# Fitting a nanobody to the ankyrin repeat protein RP714

A tyrosine at the end of a helix offered a binder both an aromatic ring to lean on and a partner for hydrogen bonding. It belonged to the target, the putative ankyrin repeat protein RP714 of Rickettsia prowazekii. All structures and binding changes described here were computational predictions, not observations.

Target sequence: MPQLLTPPLSPLIIAVLNGNIEYTSELLQNGVDIDVRDKNGNSALHIAASKGYTKIATMLLLYGATIDAPNFELATPLHYAAANNYKDLTQYLLNMNANKSAVNKYN

Starting nanobody: EVQLVESGGGLVQPGGSLRLSCAASGFTLGKFLMSWVRQAPGKGLEWIGRITSKGGTTYNPSLKSLVTISRDNSKNTLYLQMNSLRAEDTATYYCAKAILILIGDVFEPYFPYWGQGTTVTVSS

The two are predicted to dock like this:
């Protein structure tokens, strides 16, 4: 719900919130800012990680999304994938050298 | 008009080094996923590597010790540094704007815009 209260949201954030891999791909092909943040400091990669959208997260990383960016809670995309038990995505983020020692504001 | 123009090719001896350039016009190169690819005579295309808008690079594992991709955004130019060249590196080298297409569960590169290529010949 908070994401819907942040107009105008970046089209990339909207595409990822909706799980729309085709539109996400189209936006990335056209050179959009891949690290755009919503009002909570979440990037598209944070959102994909929190929802378990592994293909979208993979695409974002292959296009160069910042892997360890903290949001305003100091959580990284890895923290959300791990907290939600998305094992394959968590392992993929670890293999892409996400900083597993990073600490959000709760630890 | 979108253009990519490669340069810097030529004849080099085995063990030598060469830096290729790719000048872009009609678009801001640093906003996009860019790749180097090559084609040896009589062979198919071989992907060398890519550079993202954030400057991250990924290389073909068989080539990654031999090549470095870099970019100078102030000159809108992409570079390919090649070291320890061998006869098998003889090819026409292209820079390309890349996109990733999901086929099944695998992201495959597709290259909608290409340069004209620059030829590297490694011969003693």
């Amino acid at each position: 719900m908070p994401q819907l209260l942040t107009p105008p949201l970046s089209p990339l954030i909207i595409a990822v919130l909706n799980g729309n891999i085709e539109y996400t791909s189209e936006l990335l092909q056209n050179g959009v800012d891949i690290d755009v943040r919503d009002k909570n400091g979440n990037s598209a990669l944070h959102i994909a990680a929190s929802k378990g959208y592994t293909k979208i997260a993979t695409m974002l990383l292959l296009y160069g999304a910042t892997i360890d960016a903290p949001n305003f809670e100091l959580a990284t995309p890895l923290h959300y994938a791990a907290a939600n038990n998305y094992k394959d995505l968590t392992q993929y983020l670890l293999n892409m050298n996400a900083n597993k020692s990073a600490v959000n504001k709760y630890n | 008009e979108v253009q990519l123009v490669e340069s810097g090719g030529g004849l080099v001896q085995p063990g030598g080094s060469l830096r290729l350039s790719c000048a872009a016009s009609g678009f801001t190169l640093g906003k996009f996923l860019m790749s180097w690819v090559r084609q040896a005579p009589g062979k198919g295309l071989e992907w060398i590597g890519r550079i993202t808008s954030k400057g991250g690079t990924t290389y073909n594992p068989s080539l990654k010790s031999l090549v470095t991709i870099s970019r100078d955004n102030s000159k809108n130019t992409l570079y390919l540094q090649m070291n320890s060249l061998r006869a098998e590196d003889t090819a026409t080298y292209y820079c390309a704007k890349a996109i990733l297409i999901l086929i099944g569960d695998v992201f495959e590169p597709y290259f909608p815009y290409w340069g004209q290529g620059t030829t590297v010949t490694v011969s003693s």

Numbering ran sequentially along each chain, without an antibody scheme. The tyrosine, Tyr63, met all three binding loops: Leu33 from CDR1, Thr52 from CDR2 and Leu100 from CDR3. Nearby, binder Phe107 covered a largely nonpolar stretch of helix, while binder Lys54 and Asp105 formed salt bridges with target Asp35 and Lys55, respectively. Each trial mutated the best design so far, called the parent.

## Trial 1: F32L and F107T

F32L in CDR1 with F107T in CDR3 scored far below the parent. Phe32 had rested on target Asn30 and Gly31, and Phe107 on target Thr58, Met59 and Leu62. The mutant could not be placed reliably. A small, polar threonine would plausibly cover the helix poorly, but the pairing left the cause open.

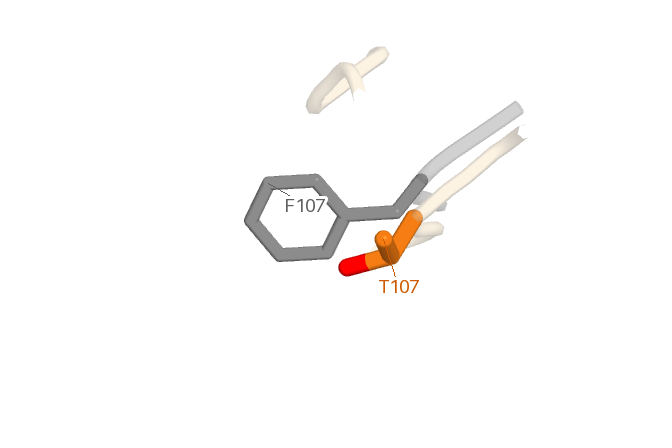
F107T, with the old binder overlaid on the new pose; close-ups show the old side chain in gray, the new in orange and any target residues in blue. Throughout, dashed lines are the polar contacts of just the one model drawn; some don't hold up in repeat predictions, and the text doesn't count them.

## Trial 2: I99Y

The calculation strongly disfavored I99Y in CDR3. Ile99 had lain against target Gln29, and with tyrosine no dependable pose emerged. The larger ring may have lacked room.

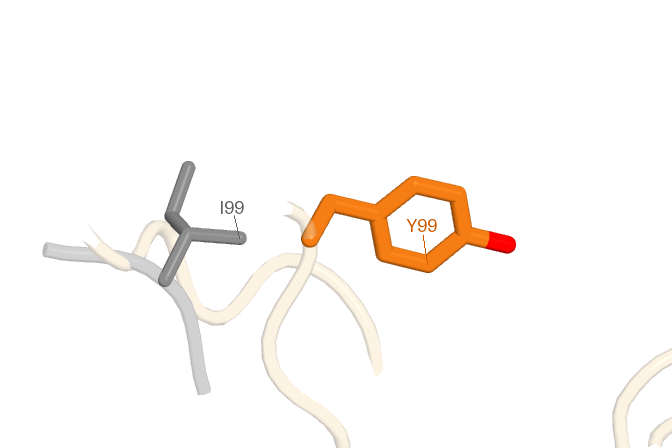
I99Y, with the old binder overlaid on the new pose.

## Trial 3: R50F and K54Y

Together, R50F and K54Y in CDR2 were predicted to diminish binding greatly. Arg50 had only grazed target Leu62, whereas Lys54 had contacted target Ile34 and paired with Asp35. Exchanging both positive charges for aromatic rings left the binding mode uncertain, possibly in part because the acidic Asp35 lost its partner.

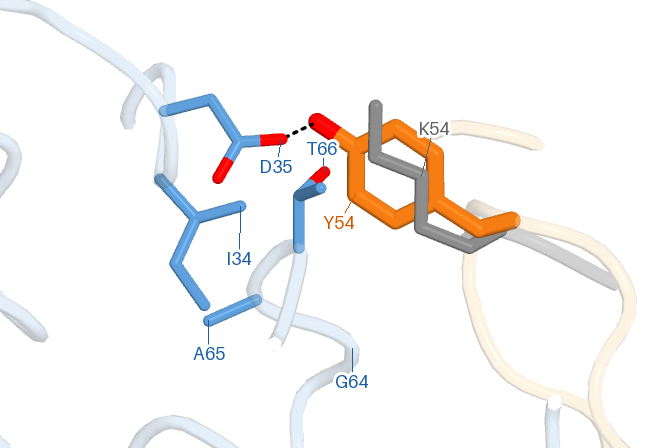
K54Y near target Ile34, Asp35 and Thr66, with the old binder overlaid on the new pose.

## Trial 4: L100F

L100F in CDR3 scored slightly above the parent and was carried forward. Like leucine, phenylalanine sat against target Leu62 and Tyr63 and made a backbone hydrogen bond to Tyr63. The ring may have covered the same hydrophobic surface a little more fully.

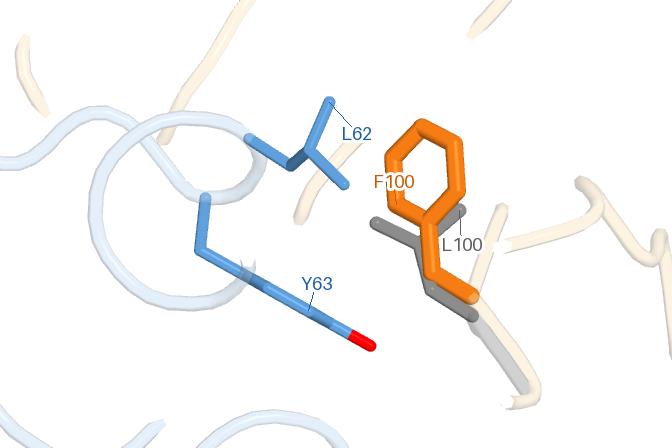
L100F beside target Leu62 and Tyr63.

## Trial 5: A98E and F100L

Combining A98E with the reversion F100L, both in CDR3, was computed to be about neutral, so the parent stayed. Neither alanine nor glutamate at 98 touched the target consistently. Leu100 kept the contacts of Phe100, and binder Phe32 additionally reached target Gln29.

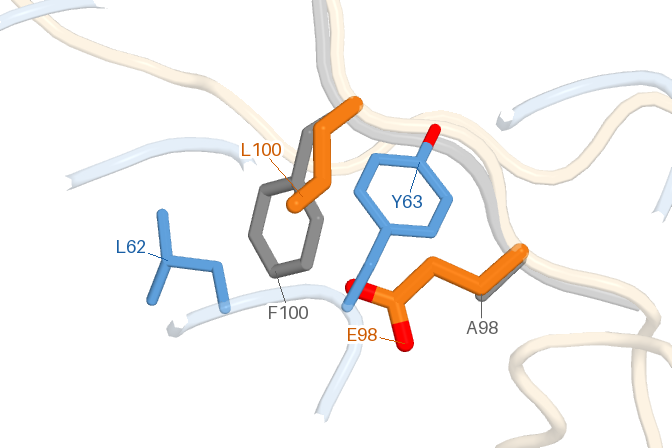
F100L and A98E, with target Leu62 and Tyr63.

## Trial 6: F32Y

F32Y in CDR1 scored level with the parent and was not kept. Tyrosine lay on target Asn30 and Gly31, as phenylalanine had. Binder Lys31 gained contact with target Gly31, and binder Lys97 hydrogen-bonded to the backbone of target Gln29, while binder Lys54 lost its packing against target Asp35. These shifts may have offset one another.

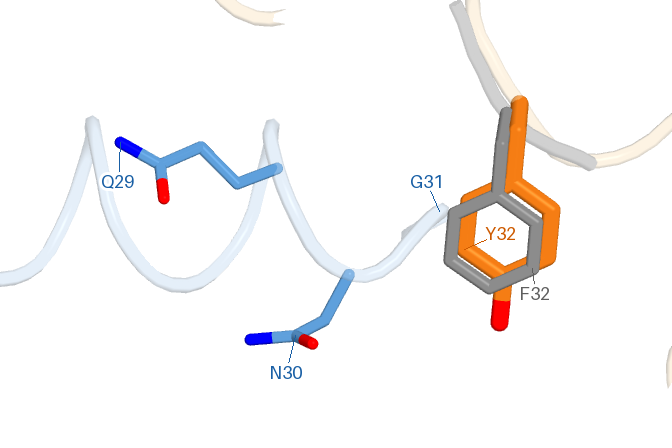
F32Y beside target Gln29, Asn30 and Gly31.

## Trial 7: P112D

P112D, near the end of CDR3, was computed to be highly unfavorable. Pro112 had no persistent target contact, yet the mutant lacked a trustworthy pose. Because proline restricts the backbone, it may have helped shape the loop.

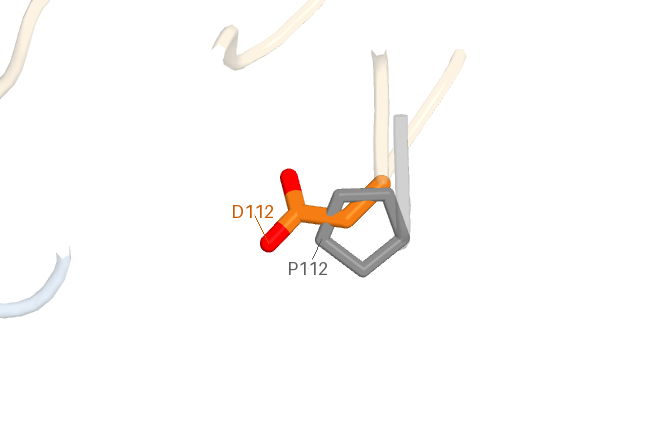
The P112D site in the binder.

## Trial 8: K54F

K54F in CDR2 scored far below the parent. Lysine's packing on target Ile34 and salt bridge to Asp35 gave way to an unresolved complex. Unlike trial 3, this isolated position 54, suggesting that a rigid, uncharged ring was a poor substitute for a flexible, positive side chain.

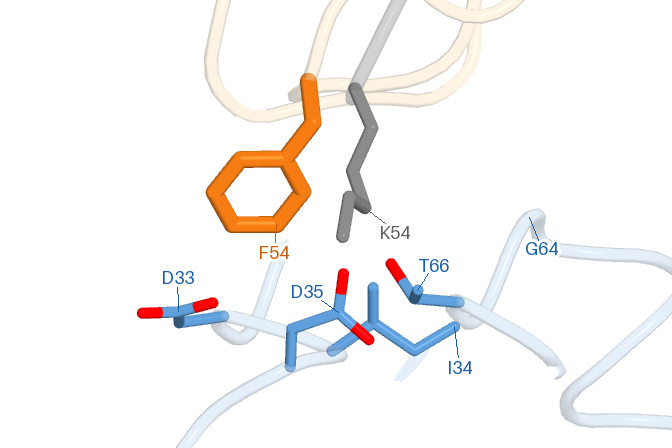
K54F among target Asp33, Ile34, Asp35, Gly64 and Thr66.

## Trial 9: F32R and F107H

The pair F32R and F107H was heavily disfavored by the calculation. In the parent, Phe32 met target Asn30 and Gly31, and Phe107 spanned target Lys55, Thr58, Met59 and Leu62. The mutant had no credible placement. The more polar histidine may have suited that helix badly, although Arg32 could also have been responsible.

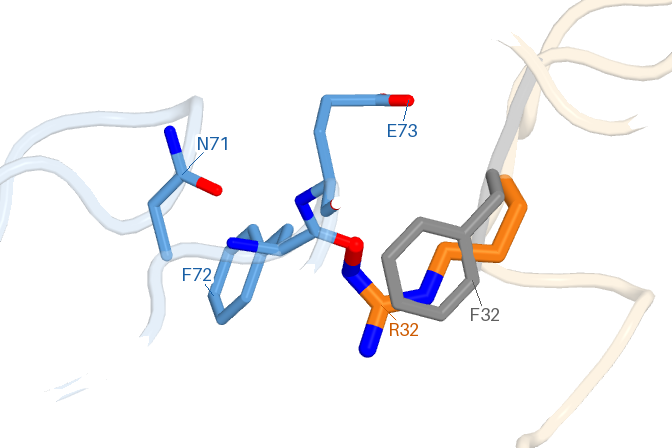
F32R near target Asn71, Phe72 and Glu73, with the old binder overlaid on the new pose.

## Trial 10: V106Y and Y110R

V106Y and Y110R in CDR3 were jointly predicted to boost binding, and both entered the parent. Neither position held a steady target contact before or after. The contacts therefore did not explain the gain, and neither mutation could be credited alone.

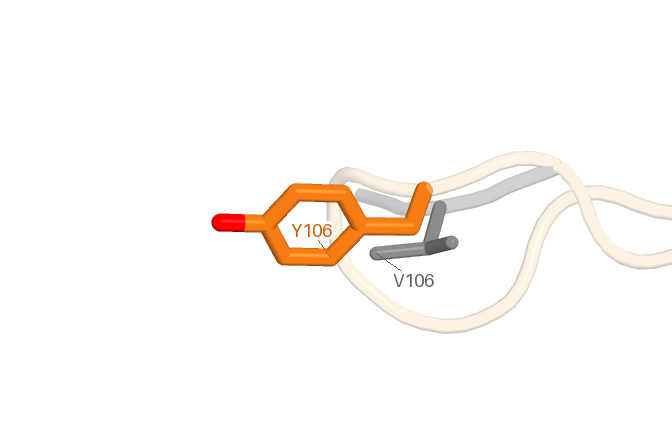
The V106Y site in the binder.

## Trial 11: F100L

On its own, F100L left predicted binding about unchanged, and Phe100 stayed. Leucine preserved the packing on target Leu62 and Tyr63 and the backbone hydrogen bond, though binder Phe107 lost touch with target Lys55. Any advantage of the ring seemed marginal.

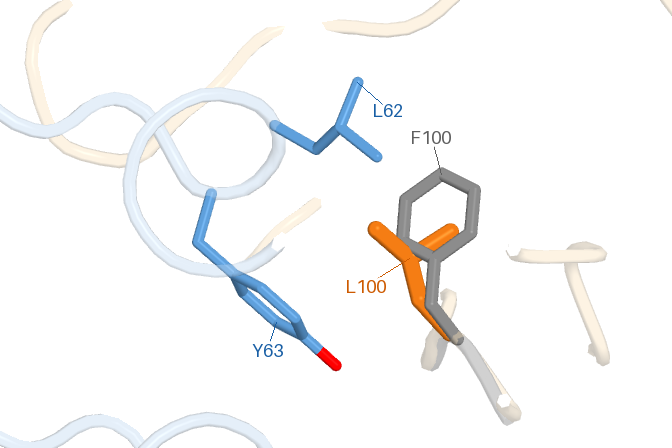
F100L beside target Leu62 and Tyr63.

## Trial 12: F32L

The calculation favored F32L in CDR1, and it was carried forward. Leucine kept the contact with target Asn30 but gave up Gly31, so touching more residues was not necessarily better. A smaller side chain perhaps fitted this helix end more comfortably. The result also pointed to F107T as the likelier problem in trial 1, although the parent had since changed.

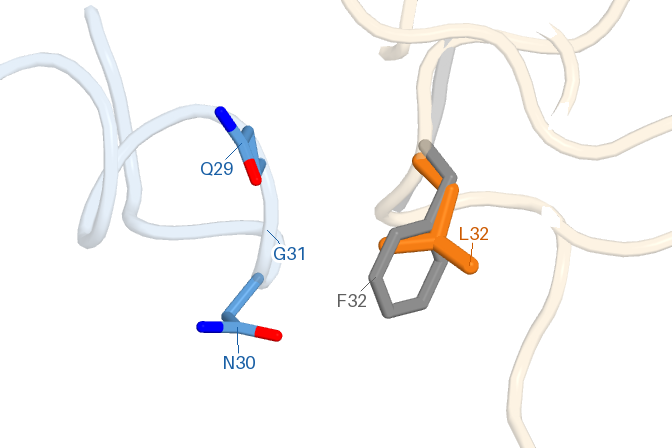
F32L beside target Gln29, Asn30 and Gly31.

## Trial 13: K54R

K54R in CDR2 scored about even with the parent, which kept lysine. Both side chains lay against target Ile34 and Asp35, formed the salt bridge to Asp35 and hydrogen-bonded to target Thr66. Their shared positive charge and long reach probably supplied what phenylalanine could not.

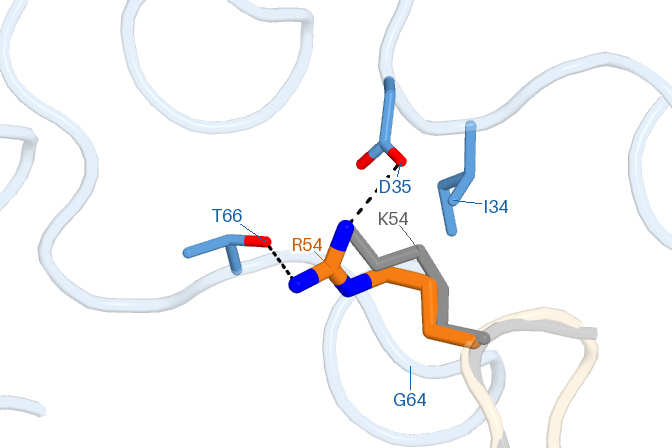
K54R among target Ile34, Asp35, Gly64 and Thr66.

## Trial 14: F100V

F100V in CDR3 was computed to be unfavorable. Valine retained the contacts with target Leu62 and Tyr63, including the backbone hydrogen bond. Elsewhere, binder Leu32 left target Asn30, binder Leu102 reached target Ile21, and binder Thr57 hydrogen-bonded to target Asn107. Being shorter than leucine or phenylalanine, valine may have needed the binder to shift.

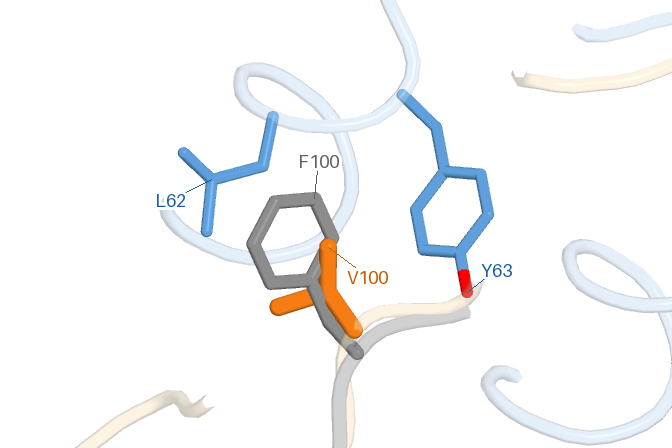
F100V beside target Leu62 and Tyr63.

## Trial 15: L33T and I99V

L33T in CDR1 with I99V in CDR3 was predicted to diminish binding slightly. Thr33 only brushed target Tyr63, where leucine had packed, while Val99 still reached target Gln29. Binder Lys54 also lost its packing and salt bridge with target Asp35. The mild penalty suggested that losing this bridge was not the whole explanation for K54F.

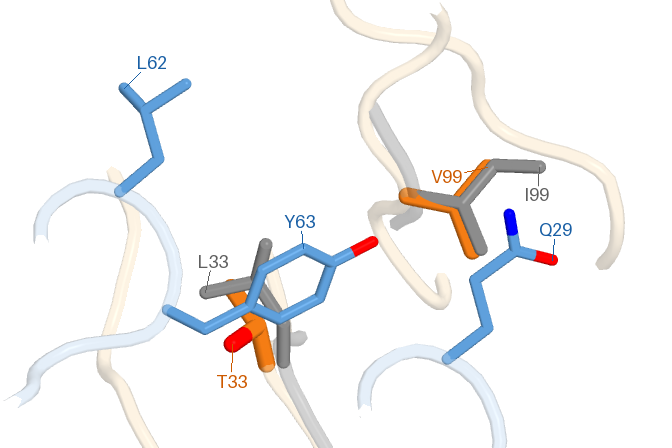
I99V and L33T, with target Gln29, Leu62 and Tyr63.

## Trial 16: L102Q

With L102Q in CDR3, the design scored far below the parent. Leu102 had leaned on target Lys55, and the glutamine variant found no convincing pose. Lysine's charged tip sits on a hydrocarbon stem, which leucine may have covered better than a polar amide could.

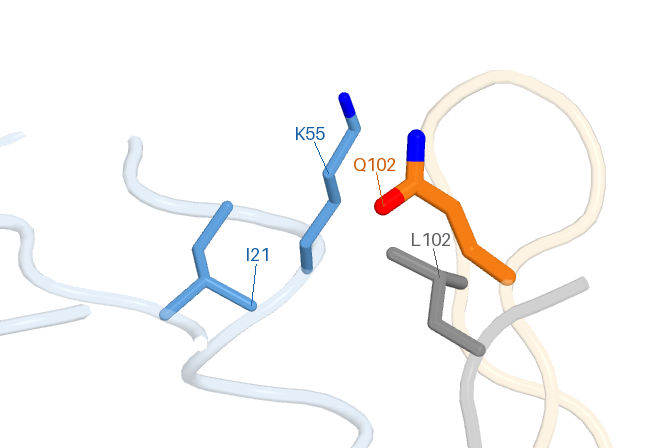
L102Q beside target Ile21 and Lys55.

## The final design

The best design came from trial 12. It carried F32L, L100F, V106Y and Y110R, scored far above the start and had a confidently predicted interface.

Final nanobody: EVQLVESGGGLVQPGGSLRLSCAASGFTLGKLLMSWVRQAPGKGLEWIGRITSKGGTTYNPSLKSLVTISRDNSKNTLYLQMNSLRAEDTATYYCAKAIFILIGDYFEPRFPYWGQGTTVTVSS

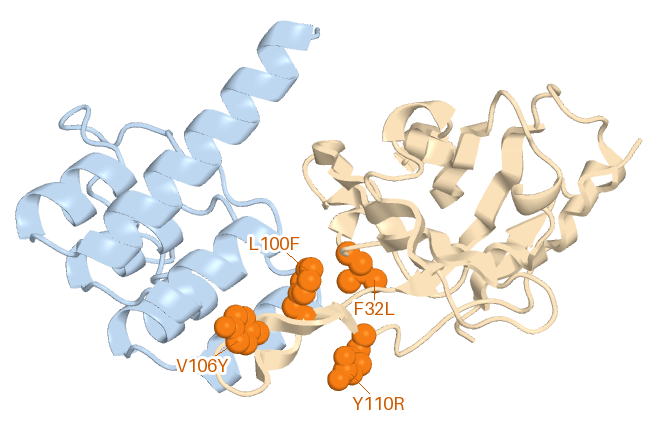
The final complex, with the target pale blue, the binder pale orange and side chains that differ from the start as orange spheres.

## What this target wanted from a binder

The predictions favored hydrophobic cover for the target helix running from Lys55 to Tyr63. Binder Leu33, Thr52 and a phenylalanine or leucine at 100 surrounded Tyr63, while binder Phe107 and Leu102 extended the packing toward Lys55. They also favored complementary charges, with lysine or arginine at binder position 54 facing target Asp35. The salt bridge from binder Asp105 to target Lys55 was present in the final design but went untested.

Near target Gln29 and Asn30, the calculation preferred modest aliphatic side chains, namely leucine at 32 and isoleucine at 99, alongside a hydrogen bond from binder Lys97. Outside the direct contacts, it favored keeping Pro112 and pairing Tyr106 with Arg110.

The predictions argued against aromatic rings at binder positions 54 and 99, valine at 100, glutamine at 102 and aspartate at 112. Polar replacements at 107, and more mildly at 33, also looked unfavorable, though these were tried only alongside other mutations.